Scientist: The target is a PIN domain-containing protein from Candidatus Woesearchaeota: MFSTERMHMADTNRQIFFIDTNILVYAYNKTDTRKQAVAIKLLERCWQKQAAYALSSQNLAEFFNVSIYKIRESLSIDEAEKIIKDICTFSHWSIFNYDHETVQHAIGLCKSKNTHFWDAVLAATMLETGVLHIYTENVKDFSKFDGITAVNPFE

The starting minibinder is: MKIDFDKLTEEQKEVLKELIEQYNKGLDSEEAKEILKEYGFKGFDTPFSIFLLILDARGYFKSRR

Every structure and effect here comes from a computer prediction, not a measurement.

The first mutant changes the binder's L to E at position 52, in helix 3, where the leucine rests against the target's I40. What happens?

Colleague: The edit is computed to be strongly unfavorable, so the starting design remains the reference. No reliable bound arrangement emerges. A charged carboxylate is probably a poor replacement for a hydrocarbon side chain beside isoleucine.

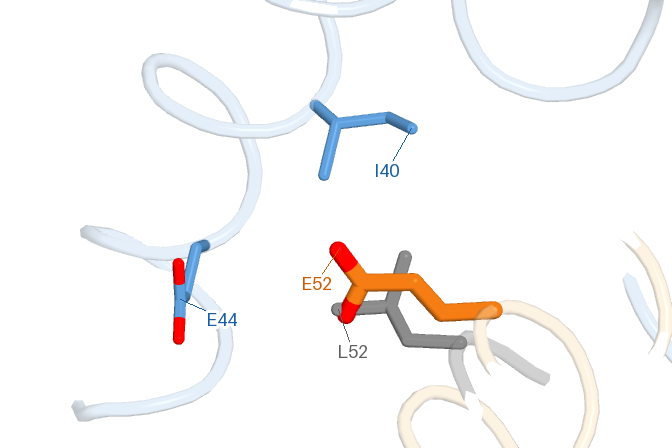
L to E at position 52 near the target's I40 and E44, with the old side chain gray, the new one orange and target residues blue. Here and below, any dashes link polar atoms that lie close in one sampled model; only those that persist from model to model count as bonds in the text.

Scientist: Next come G to L at position 26 and L to F at position 55. The binder's loop glycine grazes the target's D78 and K82, and its helix 3 leucine brushes Q36.

Colleague: Predicted affinity falls sharply, and the pair is dropped. The binder's placement becomes uncertain. Both edits add bulk, and glycine may allow a loop shape that leucine resists, but their effects cannot be separated.

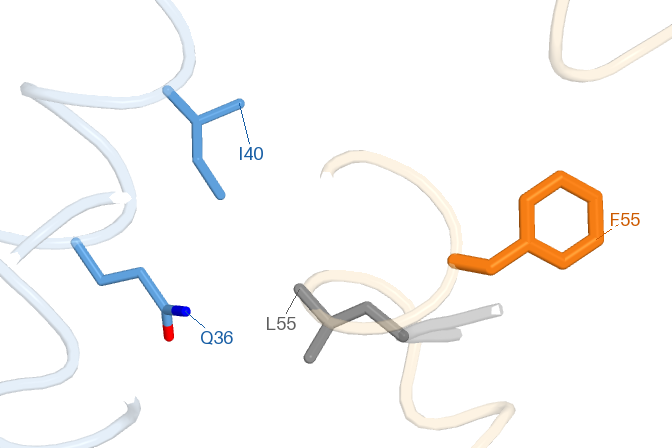
L to F at position 55, with the target's Q36 and I40.

Scientist: What about S to D at position 29 with F to E at position 48? The serine, in helix 2, hydrogen bonds to the target's D86. The phenylalanine, in helix 3, nestles among the target's Y28, I40, L43, E44 and W47.

Colleague: That mutant comes out far behind in the prediction and is set aside. It has no dependable docked structure. Each edit brings negative charge toward an acidic target residue, and one also removes a large nonpolar group, so either could be responsible.

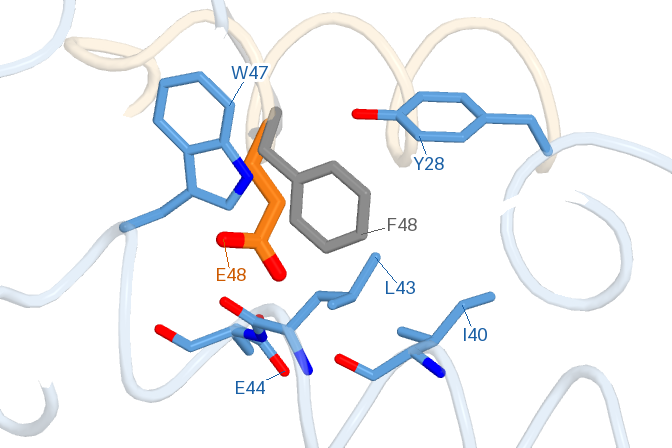
F to E at position 48, laid onto the reference pose, with the target's Y28, I40, L43, E44 and W47.

Scientist: And F to H at position 51? This helix 3 phenylalanine leans on the target's Y28.

Colleague: The predicted effect is large and positive, and this mutant becomes the reference. The binder's H51 hydrogen bonds to the target's Y28 and D86, and lies against both, as well as W47 and I83. Histidine keeps a flat ring while adding nitrogens that can donate and accept hydrogen bonds, which likely suits this partly polar site. Further along the helix, the binder's L55 and R58 settle against the target's E79, and R58 bonds to the backbone of the target's S74.

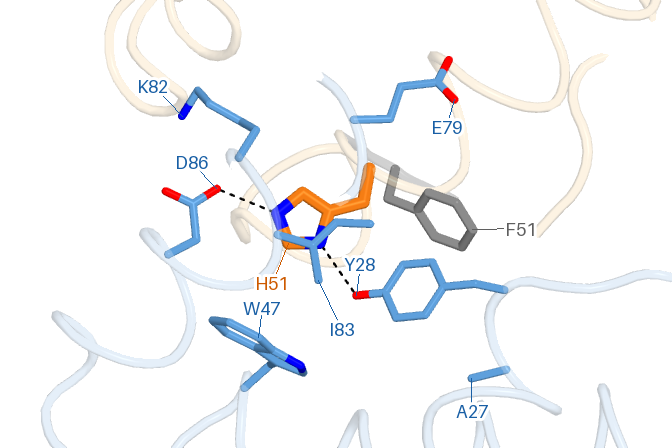
F to H at position 51, with target residues including Y28, W47, I83 and D86.

Scientist: In this reference, the binder's S29 hydrogen bonds to the target's K82 and D86. How does S to T at position 29 do?

Colleague: It comes out about level in the prediction, so serine stays. Threonine keeps the bond to D86 and presses against that residue, but loses the bond to K82. The shared hydroxyl may be what makes either acceptable.

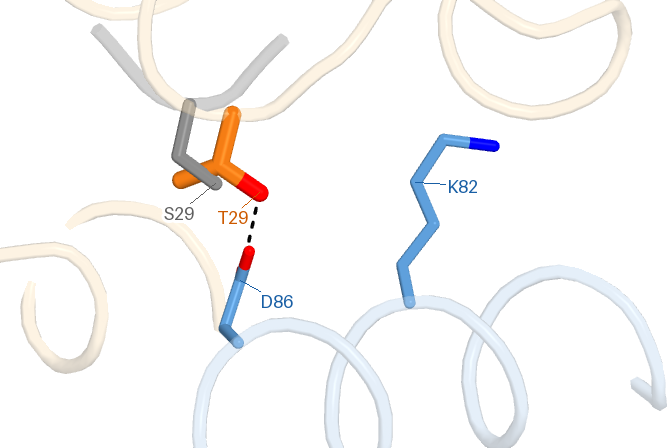
S to T at position 29, with the target's K82 and D86.

Scientist: Another mutant combines K to I at position 2 and D to Y at position 56. The loop lysine has no lasting target contact, while the helix 3 aspartate forms a salt bridge with the target's K30.

Colleague: Predicted affinity is essentially unchanged, and neither edit is kept. Neither new residue holds a contact with the target. The binder's Y23 gains a backbone hydrogen bond with the target's K82, while its F48 slips off the target's A27. The salt bridge appears dispensable, at least in this combination.

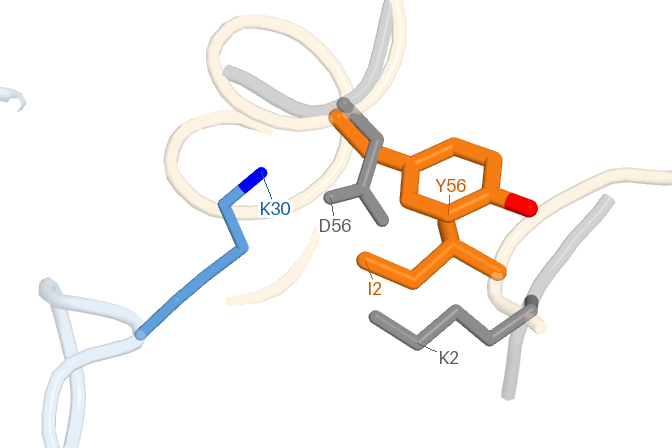
D to Y at position 56 and K to I at position 2, with the target's K30.

Scientist: What does I to V at position 54 do? That helix 3 isoleucine has no consistent partner on the target.

Colleague: It is computed to be neutral, leaving the reference as it is. Valine just skims the target's E79, and the binder's R58 loses its bond to the S74 backbone. Trimming a carbon from a side chain so little involved in the interface plausibly matters little.

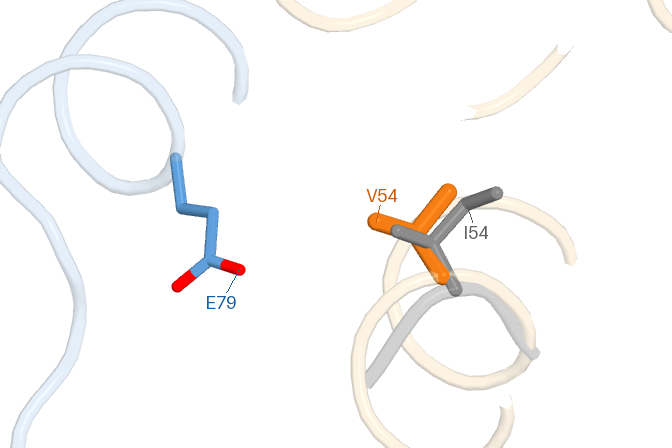
I to V at position 54, with the target's E79.

Scientist: Now T to M at position 46, in the loop just before helix 3. The threonine sits against the target's W47.

Colleague: This is expected to hurt a great deal, so threonine stays. Methionine still meets W47 and also reaches the target's Q48, but the binder's F48, L52 and L55 lose their contacts with the target's A27, Y28 and E79, respectively. A compact threonine may help seat the helix in a way that a long, flexible side chain cannot.

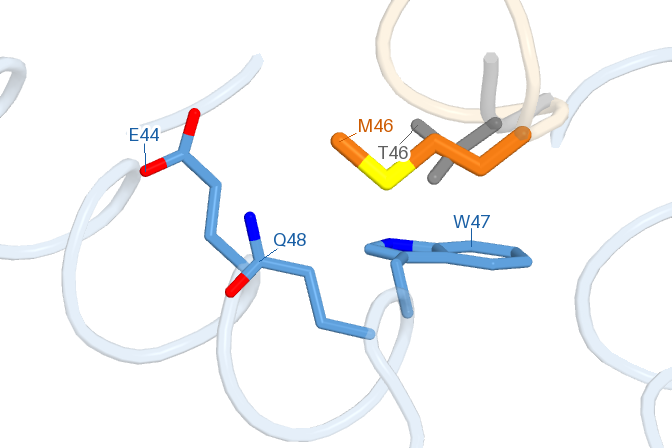
T to M at position 46, with the target's E44, W47 and Q48.

Scientist: Then there is F to L at position 48. The ring currently touches the target's A27, Y28, I40, L43, E44 and W47.

Colleague: Predicted affinity rises, making this the new reference, with H51 carried along. Leucine keeps Y28, I40, E44 and W47 but gives up A27 and L43, and the binder's H51 leaves W47. Meanwhile the binder's T46 now touches and hydrogen bonds to the target's E44. A smaller side chain that is still nonpolar may let this end of the helix fit better, even though it reaches less of the target.

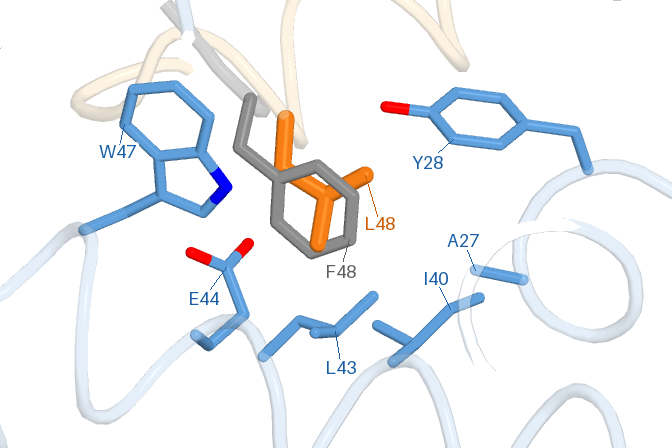
F to L at position 48, with the target's A27, Y28, I40, L43, E44 and W47.

Scientist: With the binder's T46 bonded to the target's E44 and resting on W47, what about T to E at position 46?

Colleague: The predicted effect is negative, and the edit is discarded. Glutamate keeps the W47 contact but replaces the hydrogen bond with a negative charge near E44. Repulsion probably adds to the cost of losing the compact threonine.

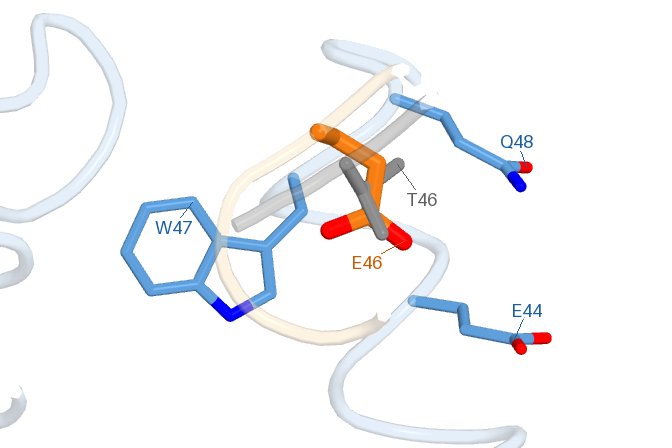
T to E at position 46, with the target's E44, W47 and Q48.

Scientist: And T to M at position 46 on this reference, where threonine engages both E44 and W47 on the target?

Colleague: It is computed to be highly unfavorable here too, so the reference holds. This time no convincing bound arrangement appears. Methionine is uncharged, so repulsion cannot be the whole story at this position. Threonine's shape and hydroxyl both seem to matter.

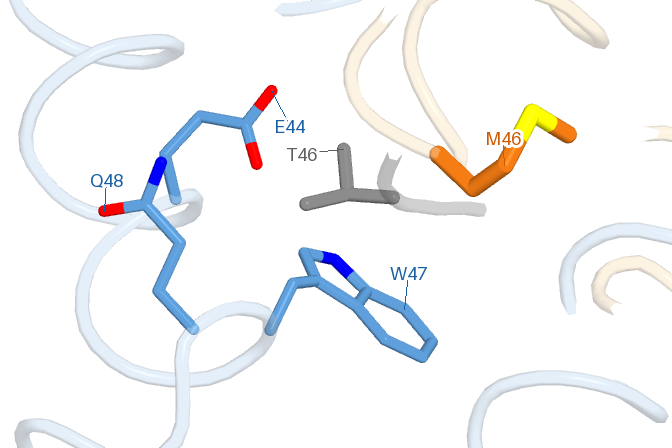
T to M at position 46, laid onto the reference pose, with the target's E44, W47 and Q48.

Scientist: The binder's S49, in helix 3, only grazes the target's E44. What comes of S to Y at position 49?

Colleague: It is expected to make little difference and is not carried forward. Tyrosine lies against the target's I40 and E44. There seems to be room for a ring, but the added contact brings no computed gain.

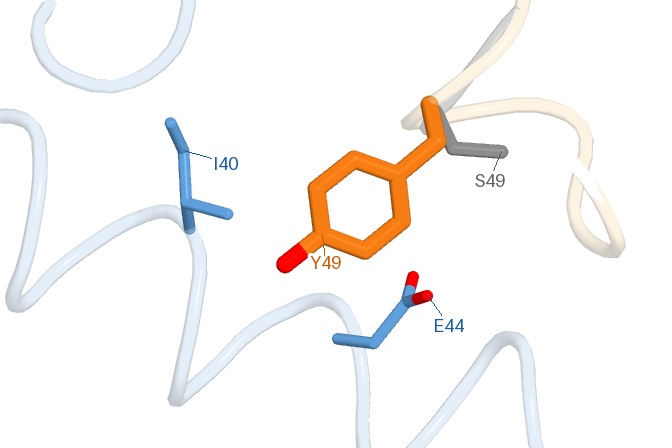
S to Y at position 49, with the target's I40 and E44.

Scientist: How about P to M at position 47? This proline starts helix 3 and touches the target's W47 and D86.

Colleague: The mutant finishes far behind in the prediction, and proline stays. Methionine touches the same residues, and the binder's H51 even regains the target's W47, so the contacts don't explain the loss. Proline restricts the backbone and often suits a helix's first turn, which may be its value here.

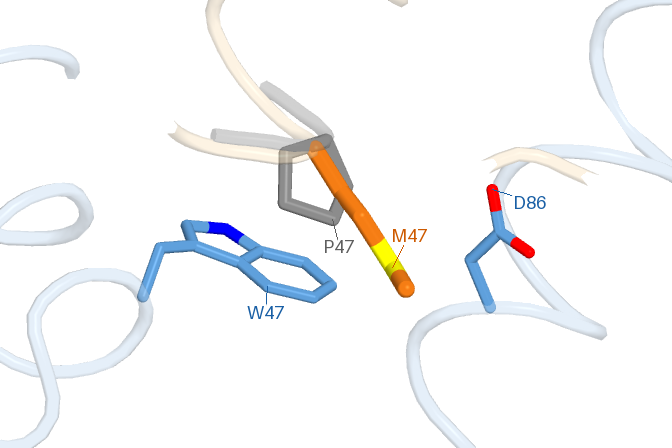
P to M at position 47, with the target's W47 and D86.

Scientist: Taking that same proline against the target's W47 and D86, what about P to V at position 47?

Colleague: That is expected to hurt, though less than methionine, and it is dropped as well. Valine retains both partners. The binder's Y23 loses a hydrogen bond to the target's D86 and gains a backbone one with K82. Valine is closer to proline in size, which may soften the loss, but it also lacks the rigid ring.

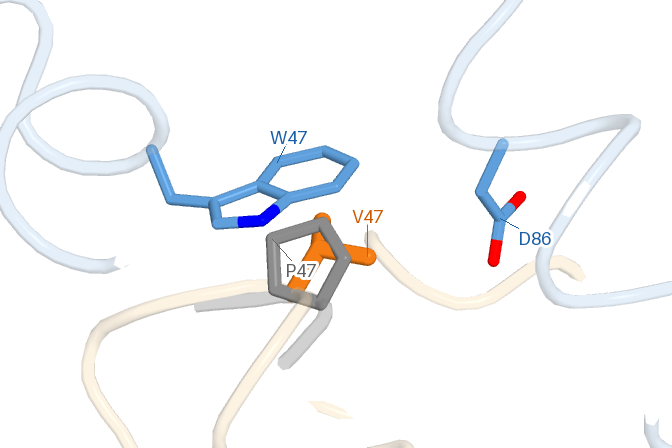
P to V at position 47, with the target's W47 and D86.

Scientist: Next is T to D at position 46, where the binder's threonine still bonds to the target's E44 and touches W47.

Colleague: Predicted affinity falls, so the reference is unchanged. Aspartate keeps W47 but leaves E44, instead touching and hydrogen bonding to the target's Q48. The binder's P47 shifts from the target's D86 to F90, and its H51 regains W47. Being short is apparently not enough, and a carboxylate cannot donate a hydrogen bond to E44 as threonine's hydroxyl can.

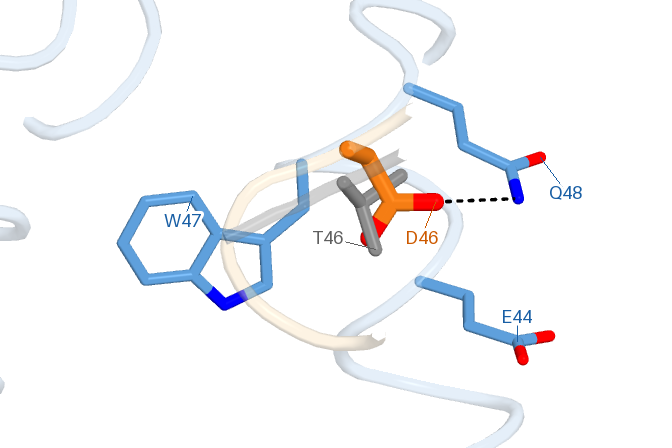
T to D at position 46, with the target's E44, W47 and Q48.

Scientist: What about Y to F at position 23 together with E to D at position 31? The helix 1 tyrosine lies against the target's K82 and hydrogen bonds to D86. The helix 2 glutamate has no regular target contact.

Colleague: The pair comes out ahead in the prediction and becomes the reference. The binder's F23 gives up the D86 bond and lies along the target's E79 and K82, while its D31 stays clear of the target. The binder's N24 and L55 gain contacts with the target's D78 and Y28, respectively, and its P47 leaves D86. Without the hydroxyl, the ring may settle better on the hydrocarbon stems of E79 and K82, but neither edit appears alone, so the credit cannot be assigned.

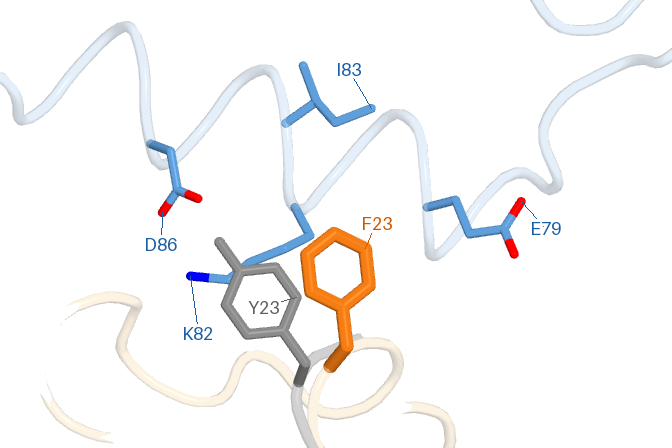
Y to F at position 23, with the target's E79, K82, I83 and D86.

Scientist: Which design is best overall?

Colleague: That last one, which carries F23, D31, L48 and H51. It is far ahead of the start in the prediction, and its interface is modelled with confidence: MKIDFDKLTEEQKEVLKELIEQFNKGLDSEDAKEILKEYGFKGFDTPLSIHLLILDARGYFKSRR

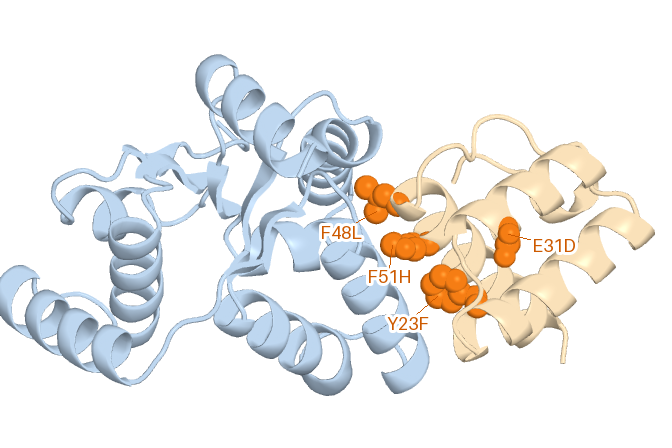
The final complex, with the target pale blue, the binder pale orange and side chains that differ from the start as orange spheres.

Scientist: So what does this target want from a binder?

Colleague: The predictions favor a helix that presents nonpolar side chains to the target's Y28, I40 and W47, with leucine at binder positions 48 and 52, and histidine at 51 to hydrogen bond with the target's Y28 and D86. Leading into that helix, they favor threonine at 46, beside the target's E44, and proline at 47, against its W47.

Around this core, the best design has a small hydroxyl side chain at 29 for the target's D86, a ring at 23 over its E79 and K82, and L55 and R58 against its E79. Binder positions 49 and 54 tolerate the edits tried, as do 2 and 56 together.

The predictions argue against a negative charge at 52, acidic or long side chains at 46, and replacing the proline at 47. They also disfavor acids at 29 and 48, and extra bulk at 26 and 55, though those edits appear only in pairs.